Antibody variants against a DPANN nucleotidyl transferase domain protein

The target is the polymerase nucleotidyl transferase domain-containing protein from the DPANN group.

Target sequence: MGKKTELNRNLREFVQKVSSDIKITEMYLFGSRAWGKPRKDSDVDLLVVSSKFKKKQKLSRAPSLYLAWDLKYPVDFLCLTPEEFKEKQKIKWSLVNQIVKEGIKVV

Starting antibody Fv, heavy chain (HC) and light chain (LC), each numbered sequentially: VH: QVQLKQSGPGLVQPSQSLSITCTVSGFFLTENAVHWVRQSPGKGLEWLGVIDSDGTTYYNTPFTSRLSINKDNSKSQVFFKMNSLQSNDTAIYYCARPRFDGSYFTLYWGQGTLVTVSA VL: DILLTQSPVILSVSPGERVSFSCRASQSKLSFLHWYQQRTNGSPRLLIKYNSIRRSGIPSRFSGSGSGTDFTLSINSVESEDIADYYCQQSYGNLITFGAGTKLELK

Structures and outcomes alike are computed: a model's estimate of the interface, not a laboratory measurement, settles how each variant is judged.

1. The first variant changes two residues in CDR-H3, HC F100L and HC G102S. In the starting design, F100 lies against the target's F30, D76, F77, L78 and L95, while G102 only grazes target L59. For binding to the target, the pair is predicted to be neutral, so the starting design remains the current lead. L100 keeps F30, D76 and L78 but gives up F77 and L95, and S102 still just grazes L59. Leucine is probably greasy and large enough to stand in for the ring here.

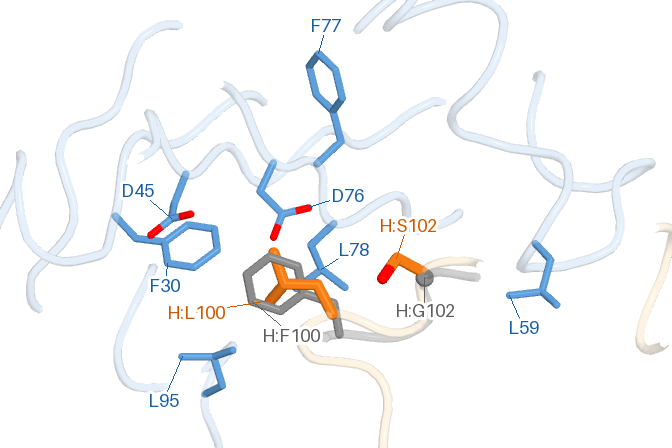
HC F100L and G102S near target F30, D45, L59, D76, F77, L78 and L95, with the old side chains gray, the new ones orange and the target blue. Throughout, dashed lines are the polar contacts of just the one model drawn; the text follows the consensus of the predictions, so the two can differ.

2. The next variant combines HC D101E and HC Y104S in CDR-H3 with LC L30Y in CDR-L1. D101 brushes the target's K58; Y104 and L30 have no lasting contact with it. For this variant, predicted affinity relative to the current lead falls sharply, and the lead stands. The model finds no binding pose it trusts, so there are no new contacts to read and the cause stays open.

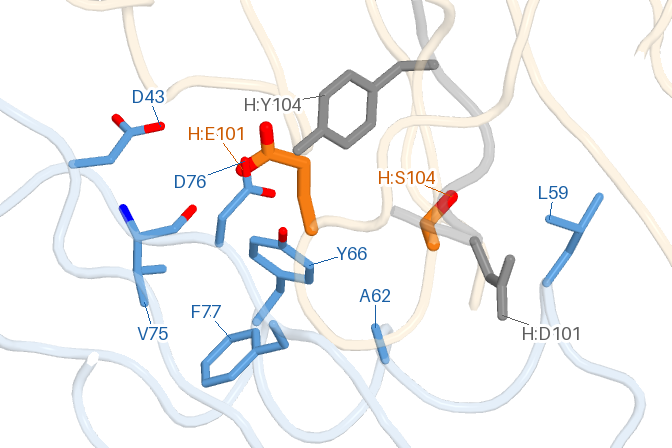
HC D101E and Y104S laid onto the earlier design's pose, near target D43, L59, A62, Y66, V75, D76 and F77.

3. Here HC R99Y in CDR-H3 is paired with LC L30I in CDR-L1. R99 forms salt bridges with the target's D45 and D76, whereas L30 has no steady partner. This variant is predicted to bind the target far less tightly than the current lead, which is kept. Again the pose is not trustworthy. The likeliest reason is that tyrosine cannot supply the positive charge that faces those two aspartates, though L30I is not tested separately.

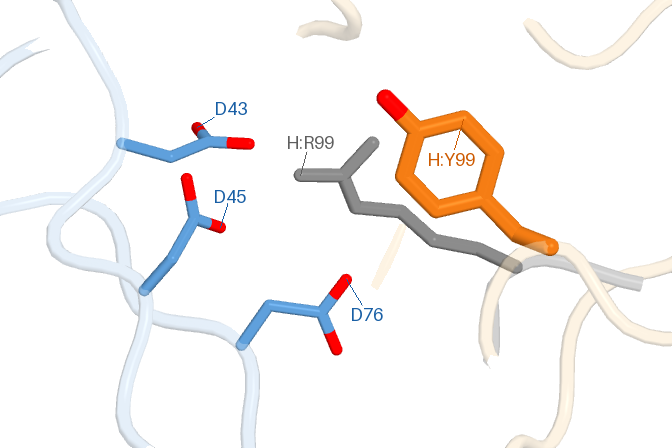
HC R99Y near target D43, D45 and D76.

4. This variant joins HC N32Y in CDR-H1 to LC I53F in CDR-L2. N32 has no steady target contact, and I53 merely grazes the target's Y66. Owing to the two swaps together, the modelled complex strengthens greatly, and this variant becomes the current lead. F53 now rests against target Y66 and W69, while Y32 skims target L95. A plausible reason is that aromatic F53 offers more surface to those two aromatic residues, but the contribution of Y32 is not isolated.

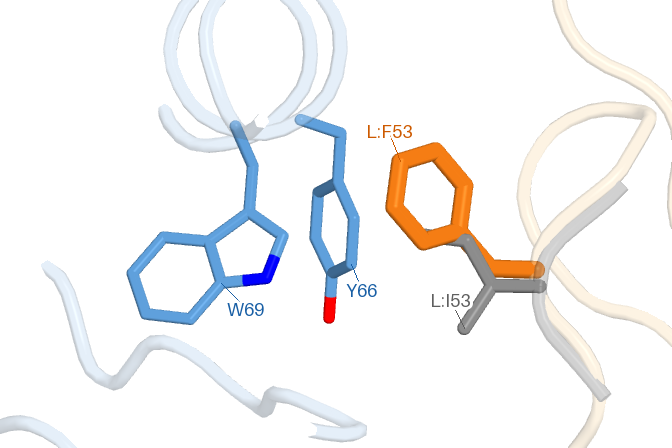
LC I53F near target Y66 and W69.

5. Three swaps come next: HC F100Y in CDR-H3, LC F32K in CDR-L1 and LC Y50R in CDR-L2. In the lead, F100 covers target F30, D76, F77, L78 and L95; F32 sits against P63 and L67, and Y50 against Y66. With all three in place, predicted binding deteriorates badly versus the current lead, which is retained. Y100 gains a hydrogen bond to target D45 but loses F77 and L78. K32 only grazes Y66, while R50 touches Y66 and V75 and its side chain bonds to V75's backbone. The pose shifts, costing HC D52 its salt bridge with K58 and LC K49 its links to V75 and D76. Placing a charged lysine where a ring met nonpolar residues probably hurts.

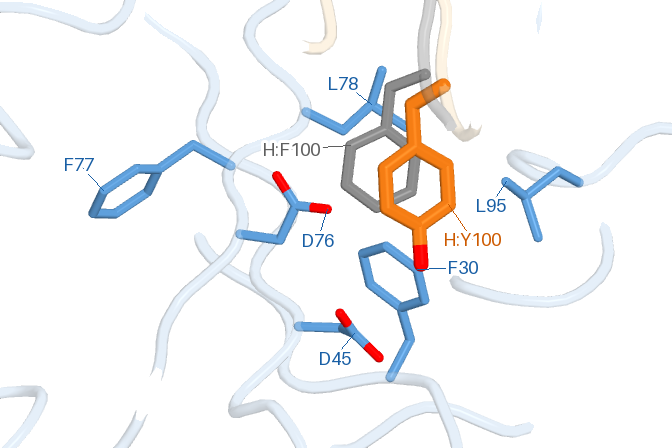
HC F100Y near target F30, D45, D76, F77, L78 and L95.

6. HC Y32V in CDR-H1 is tried with LC G93L in CDR-L3. Both original residues have light contacts: Y32 with target L95, G93 with target Q57 and L59. Against the target, the combination is predicted to be unfavorable, and the lead is unchanged. Neither V32 nor L93 keeps a steady contact, and the LC S56 side chain loses its hydrogen bond to the backbone of D41. Valine's smaller size may explain the lost touch at L95, but such slim contacts explain the result only in part.

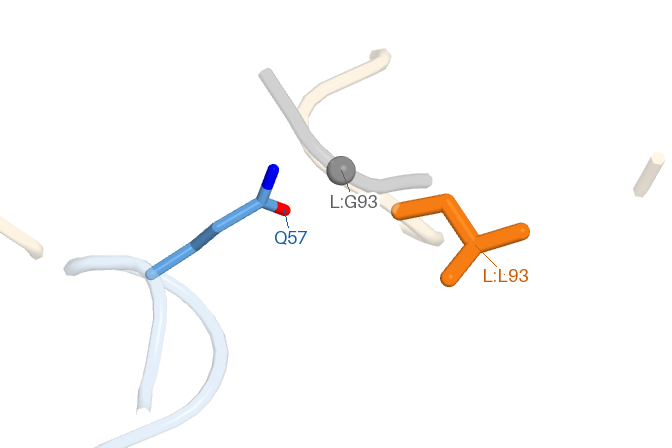
LC G93L near target Q57.

7. This variant carries HC E31Q in CDR-H1 plus HC R99Y and HC F100V in CDR-H3. E31 touches target S94 and its side chain bonds to the backbone of L95; R99 has salt bridges with D43, D45 and D76; F100 fills its usual hydrophobic site. For binding to the target, the trio is predicted to be strongly detrimental, so the lead holds. Q31 stays engaged, bonding to W93's backbone and touching S94 and L95. But Y99 only grazes D76, V100 reaches D76 alone, and HC D101 loses a salt bridge with K58. Lost positive charge at 99 and lost bulk at 100 are the likely costs, though they cannot be separated.

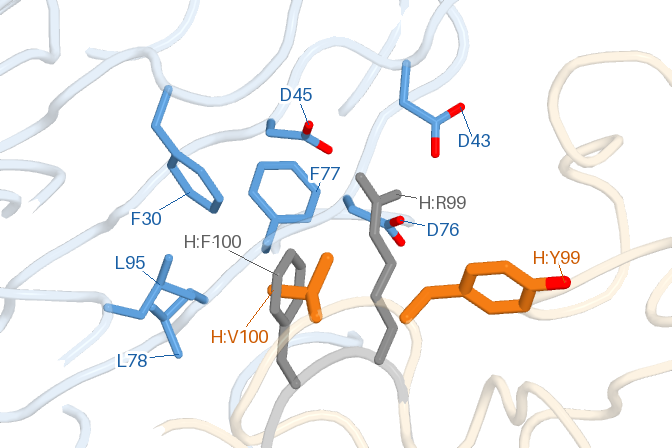
HC F100V and R99Y near target F30, D43, D45, D76, F77, L78 and L95.

8. HC S103N and HC F105V in CDR-H3 are combined with LC Y50R in CDR-L2. S103 grazes target L59, F105 grazes target D76, and Y50 lies against target Y66. For this variant, predicted affinity relative to the current lead drops steeply, and the lead survives. No reliable pose emerges, so the contacts cannot say which swap is responsible.

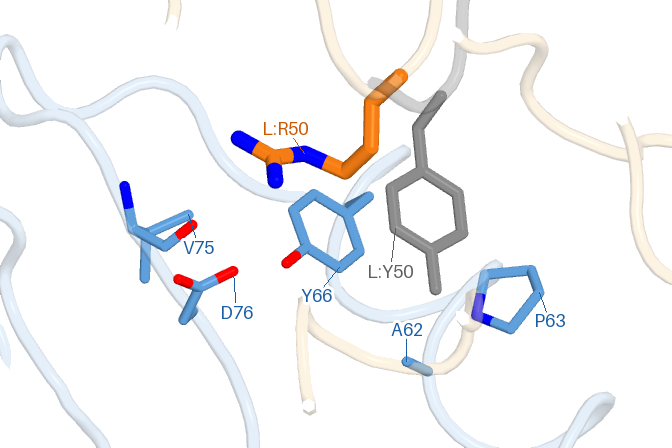
LC Y50R laid onto the earlier design's pose, near target A62, P63, Y66, V75 and D76.

9. Three LC residues change: K49R in the framework, with F53Y and S56N in CDR-L2. K49 bonds to the target's V75 backbone and pairs with D76; F53 rests against Y66 and W69; the S56 side chain bonds to D41's backbone. This variant is predicted to bind the target much less tightly than the current lead, which is not replaced. R49 pairs with D43 instead, Y53 only skims Y66 and W69, and N56 skims D41 and S42. The backbone hydrogen bond from LC G57 to D41 also goes. Since R49 is still positive, charge alone does not seem to satisfy this position.

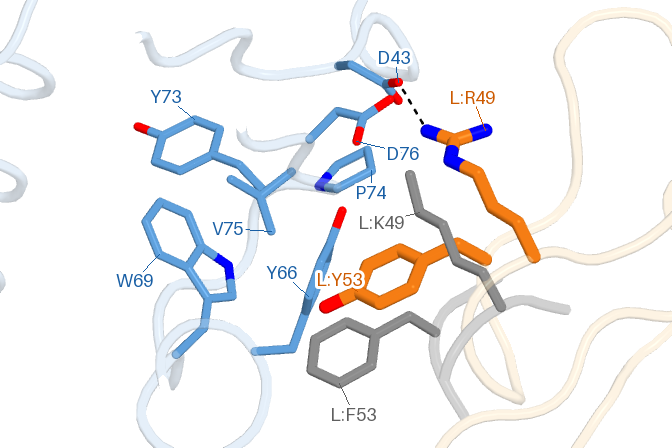
LC K49R and F53Y near target D43, Y66, W69, Y73, P74, V75 and D76.

10. HC D52W in CDR-H2, HC Y104P in CDR-H3 and LC S52R in CDR-L2 arrive together. D52 has a salt bridge with target K58, Y104 touches L59 and its side chain bonds to that residue's backbone, and LC S52 is idle. Owing to these swaps, the modelled complex strengthens, and the variant becomes the current lead. W52 lies against K58 and L59, P104 grazes L59, and R52 grazes W69. Elsewhere, new contacts at target L95, Y66 and P74 accompany the loss of HC R99's salt bridge with D43, HC F100's contact with L95 and LC K49's bond to V75. Tryptophan's large surface may repay the lost charge pair, but no swap is isolated.

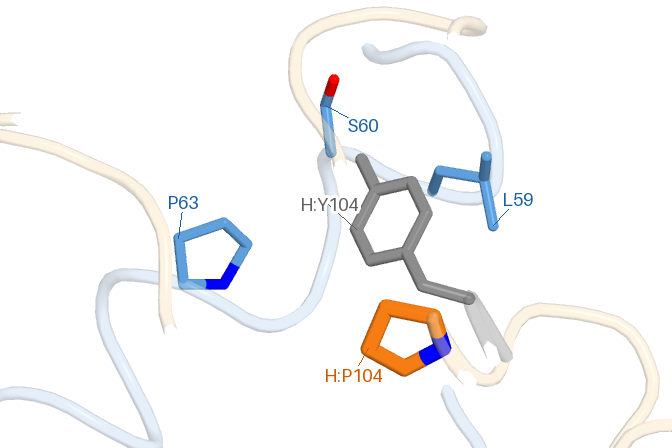
HC Y104P near target L59, S60 and P63.

11. HC E31D in CDR-H1 is paired with LC L30S in CDR-L1. E31 touches target S94 and L95 and its side chain bonds to L95's backbone; L30 brushes target P63. With both swaps, predicted binding improves over the current lead, and this variant takes its place. D31 keeps every contact E31 had, with the same negative charge, while S30 loses its light touch. The contacts therefore do not explain the gain.

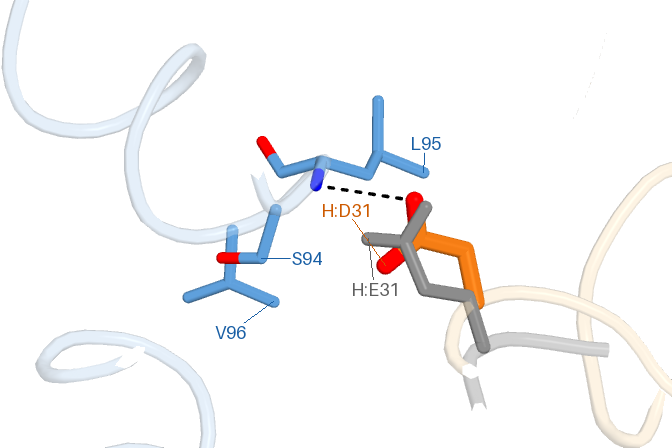
HC E31D near target S94, L95 and V96.

12. LC S56D in CDR-L2 joins LC N94H in CDR-L3. S56 sits against target D41, and N94 both touches and hydrogen-bonds target Q57. Against the target, the pair is predicted to have no real effect, and the lead stays. D56 gains a salt bridge with R39 but lies close to D41, another negative charge, and LC G57's backbone bond to D41 disappears. H94 preserves N94's contacts. Attraction to R39 and repulsion from D41 may roughly cancel.

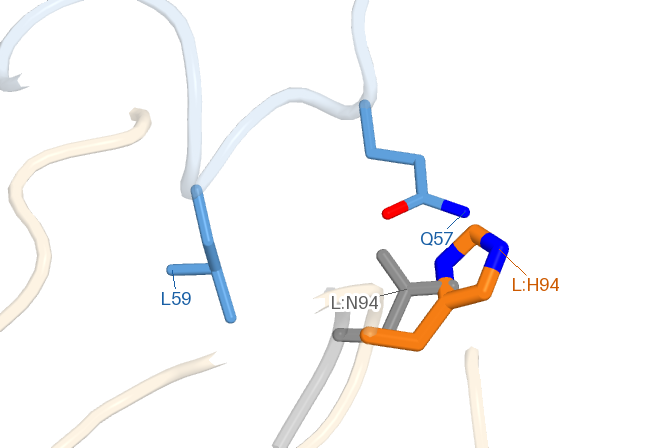
LC N94H near target Q57 and L59.

13. Three LC swaps follow: Y50L and R52E in CDR-L2, and S91G in CDR-L3. Y50 lies against target P63 and Y66, R52 skims W69, and S91 rests on L59. For binding to the target, the set is predicted to be detrimental, leaving the lead in place. L50 keeps only Y66, E52 touches nothing steadily, and G91 just grazes L59. HC D101 gains a salt bridge with K58, but HC P104 loses P63, LC F53 loses Y66, and LC G57 loses D41. Leucine's smaller surface at position 50 is one probable contributor.

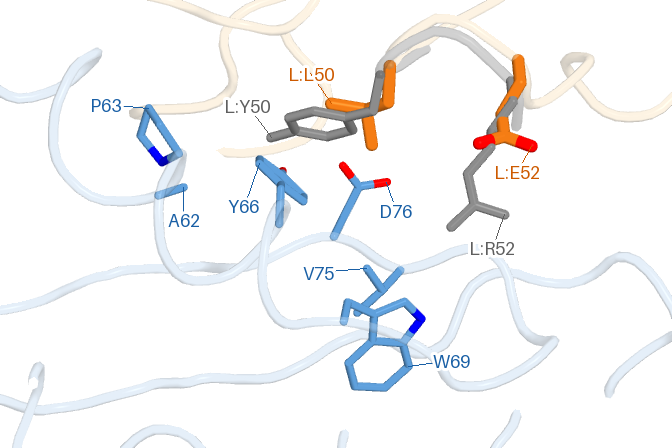
LC Y50L and R52E near target A62, P63, Y66, W69, V75 and D76.

14. HC D31E in CDR-H1, HC F105Y in CDR-H3 and LC S56F in CDR-L2 are tried together. D31 touches target S94 and L95 and bonds to L95's backbone, F105 grazes D76, and S56 sits against D41. For this variant, predicted affinity relative to the current lead falls, so the lead is kept. E31 reproduces D31's contacts, Y105 gains a hydrogen bond to D76, and F56 spreads over R39, D41 and S42. HC D101 also gains a salt bridge with K58, while LC G57's bond to D41 and HC F100's contact with D45 are lost. A greasy ring among polar and charged residues may be a poor match, but the contacts do not settle it.

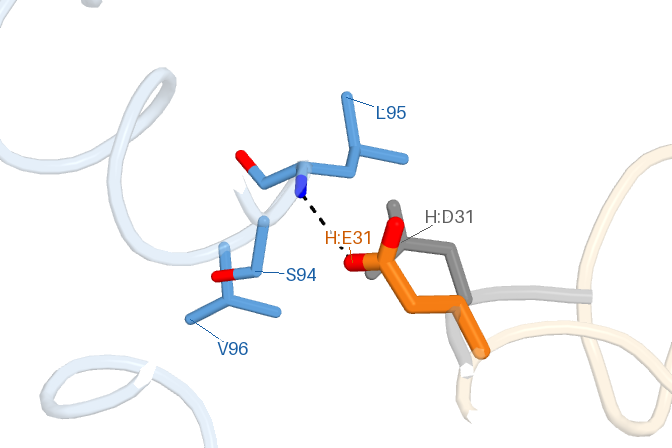
HC D31E near target S94, L95 and V96.

15. HC D54N in CDR-H2 comes with LC L95T in CDR-L3. D54 has a salt bridge with target K58, and LC L95 grazes target L59. This variant is predicted to bind the target about as tightly as the current lead, which remains. N54 only skims K58, and T95 still grazes L59. LC G57's bond to D41 is lost, but HC D101 forms a salt bridge with K58, which probably compensates for the missing charge at 54.

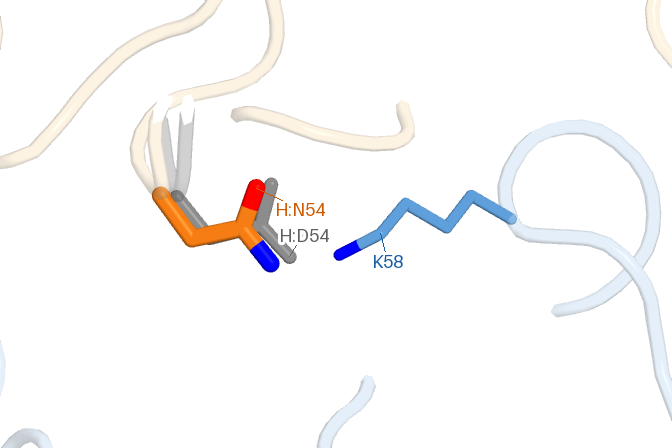
HC D54N near target K58.

16. HC W52Q in CDR-H2 is combined with HC F100W and HC S103G in CDR-H3. W52 lies against target K58 and L59, F100 against F30, D45, D76, F77 and L78, and S103 grazes L59 and F77. Owing to these swaps, the modelled complex weakens, and the lead is unchanged. Q52 only skims K58. W100 gains L95 and a hydrogen bond to D45 but gives up F77, and G103 still grazes L59. LC K49 and S56 gain bonds to the backbones of V75 and D41, while HC S53 loses its hydrogen bond to K88 and LC F53 loses P74. Losing the broad aromatic surface at 52 is a likely cost.

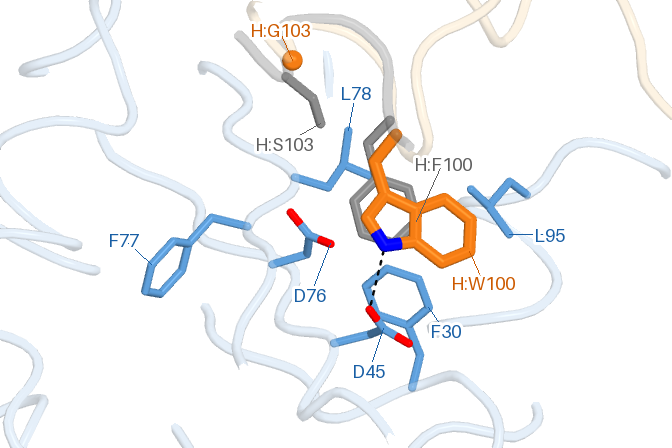
HC F100W and S103G near target F30, D45, D76, F77, L78 and L95.

The overall best is the variant that introduced HC E31D and LC L30S, which also carries HC N32Y, D52W and Y104P and LC I53F and S52R. It is predicted to bind far better than the starting design.

Final sequence: VH: QVQLKQSGPGLVQPSQSLSITCTVSGFFLTDYAVHWVRQSPGKGLEWLGVIWSDGTTYYNTPFTSRLSINKDNSKSQVFFKMNSLQSNDTAIYYCARPRFDGSPFTLYWGQGTLVTVSA VL: DILLTQSPVILSVSPGERVSFSCRASQSKSSFLHWYQQRTNGSPRLLIKYNRFRRSGIPSRFSGSGSGTDFTLSINSVESEDIADYYCQQSYGNLITFGAGTKLELK

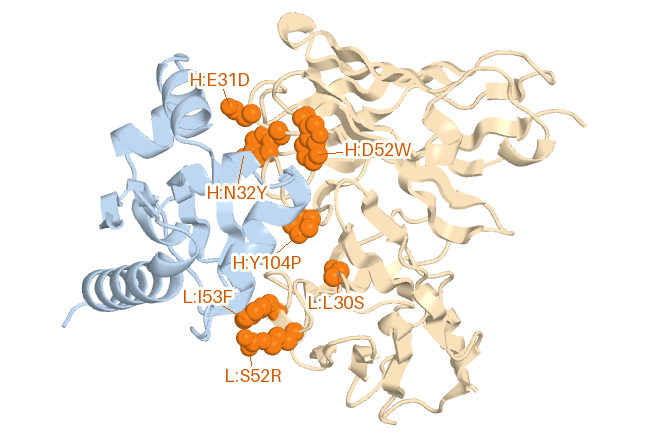
The whole final complex, with the target pale blue, the binder pale orange and the side chains that differ from the start shown as orange spheres.

What the predictions favor is a binder that matches charge with charge and ring with greasy surface. Target D43, D45 and D76 call for positive side chains, supplied by HC R99 and LC K49. Both variants with R99Y fare far worse, and K49R also appears in a losing set, so lysine looks the safer choice there. Next to this acidic patch, target F30, F77 and L78 want a large hydrophobic residue at HC 100. Leucine is tolerated, whereas valine, tyrosine and tryptophan appear only in losing combinations.

Target P63, Y66, L67, W69 and P74 suit aromatic residues at LC 32, 50 and 53; lysine at 32 and arginine or leucine at 50 are best avoided. Around K58 and L59, HC W52 offers broad contact and HC D54 a matching negative charge, though D54N is tolerated. At LC 56, small serine remains a sound choice beside D41: aspartate brings no gain, and asparagine and phenylalanine occur in losing sets. HC 31 favors an acid that reaches L95's backbone, with aspartate perhaps ahead of glutamate for reasons the contacts do not show. Most of these swaps were tried in company, so each lesson is a lead to test singly, not a settled rule.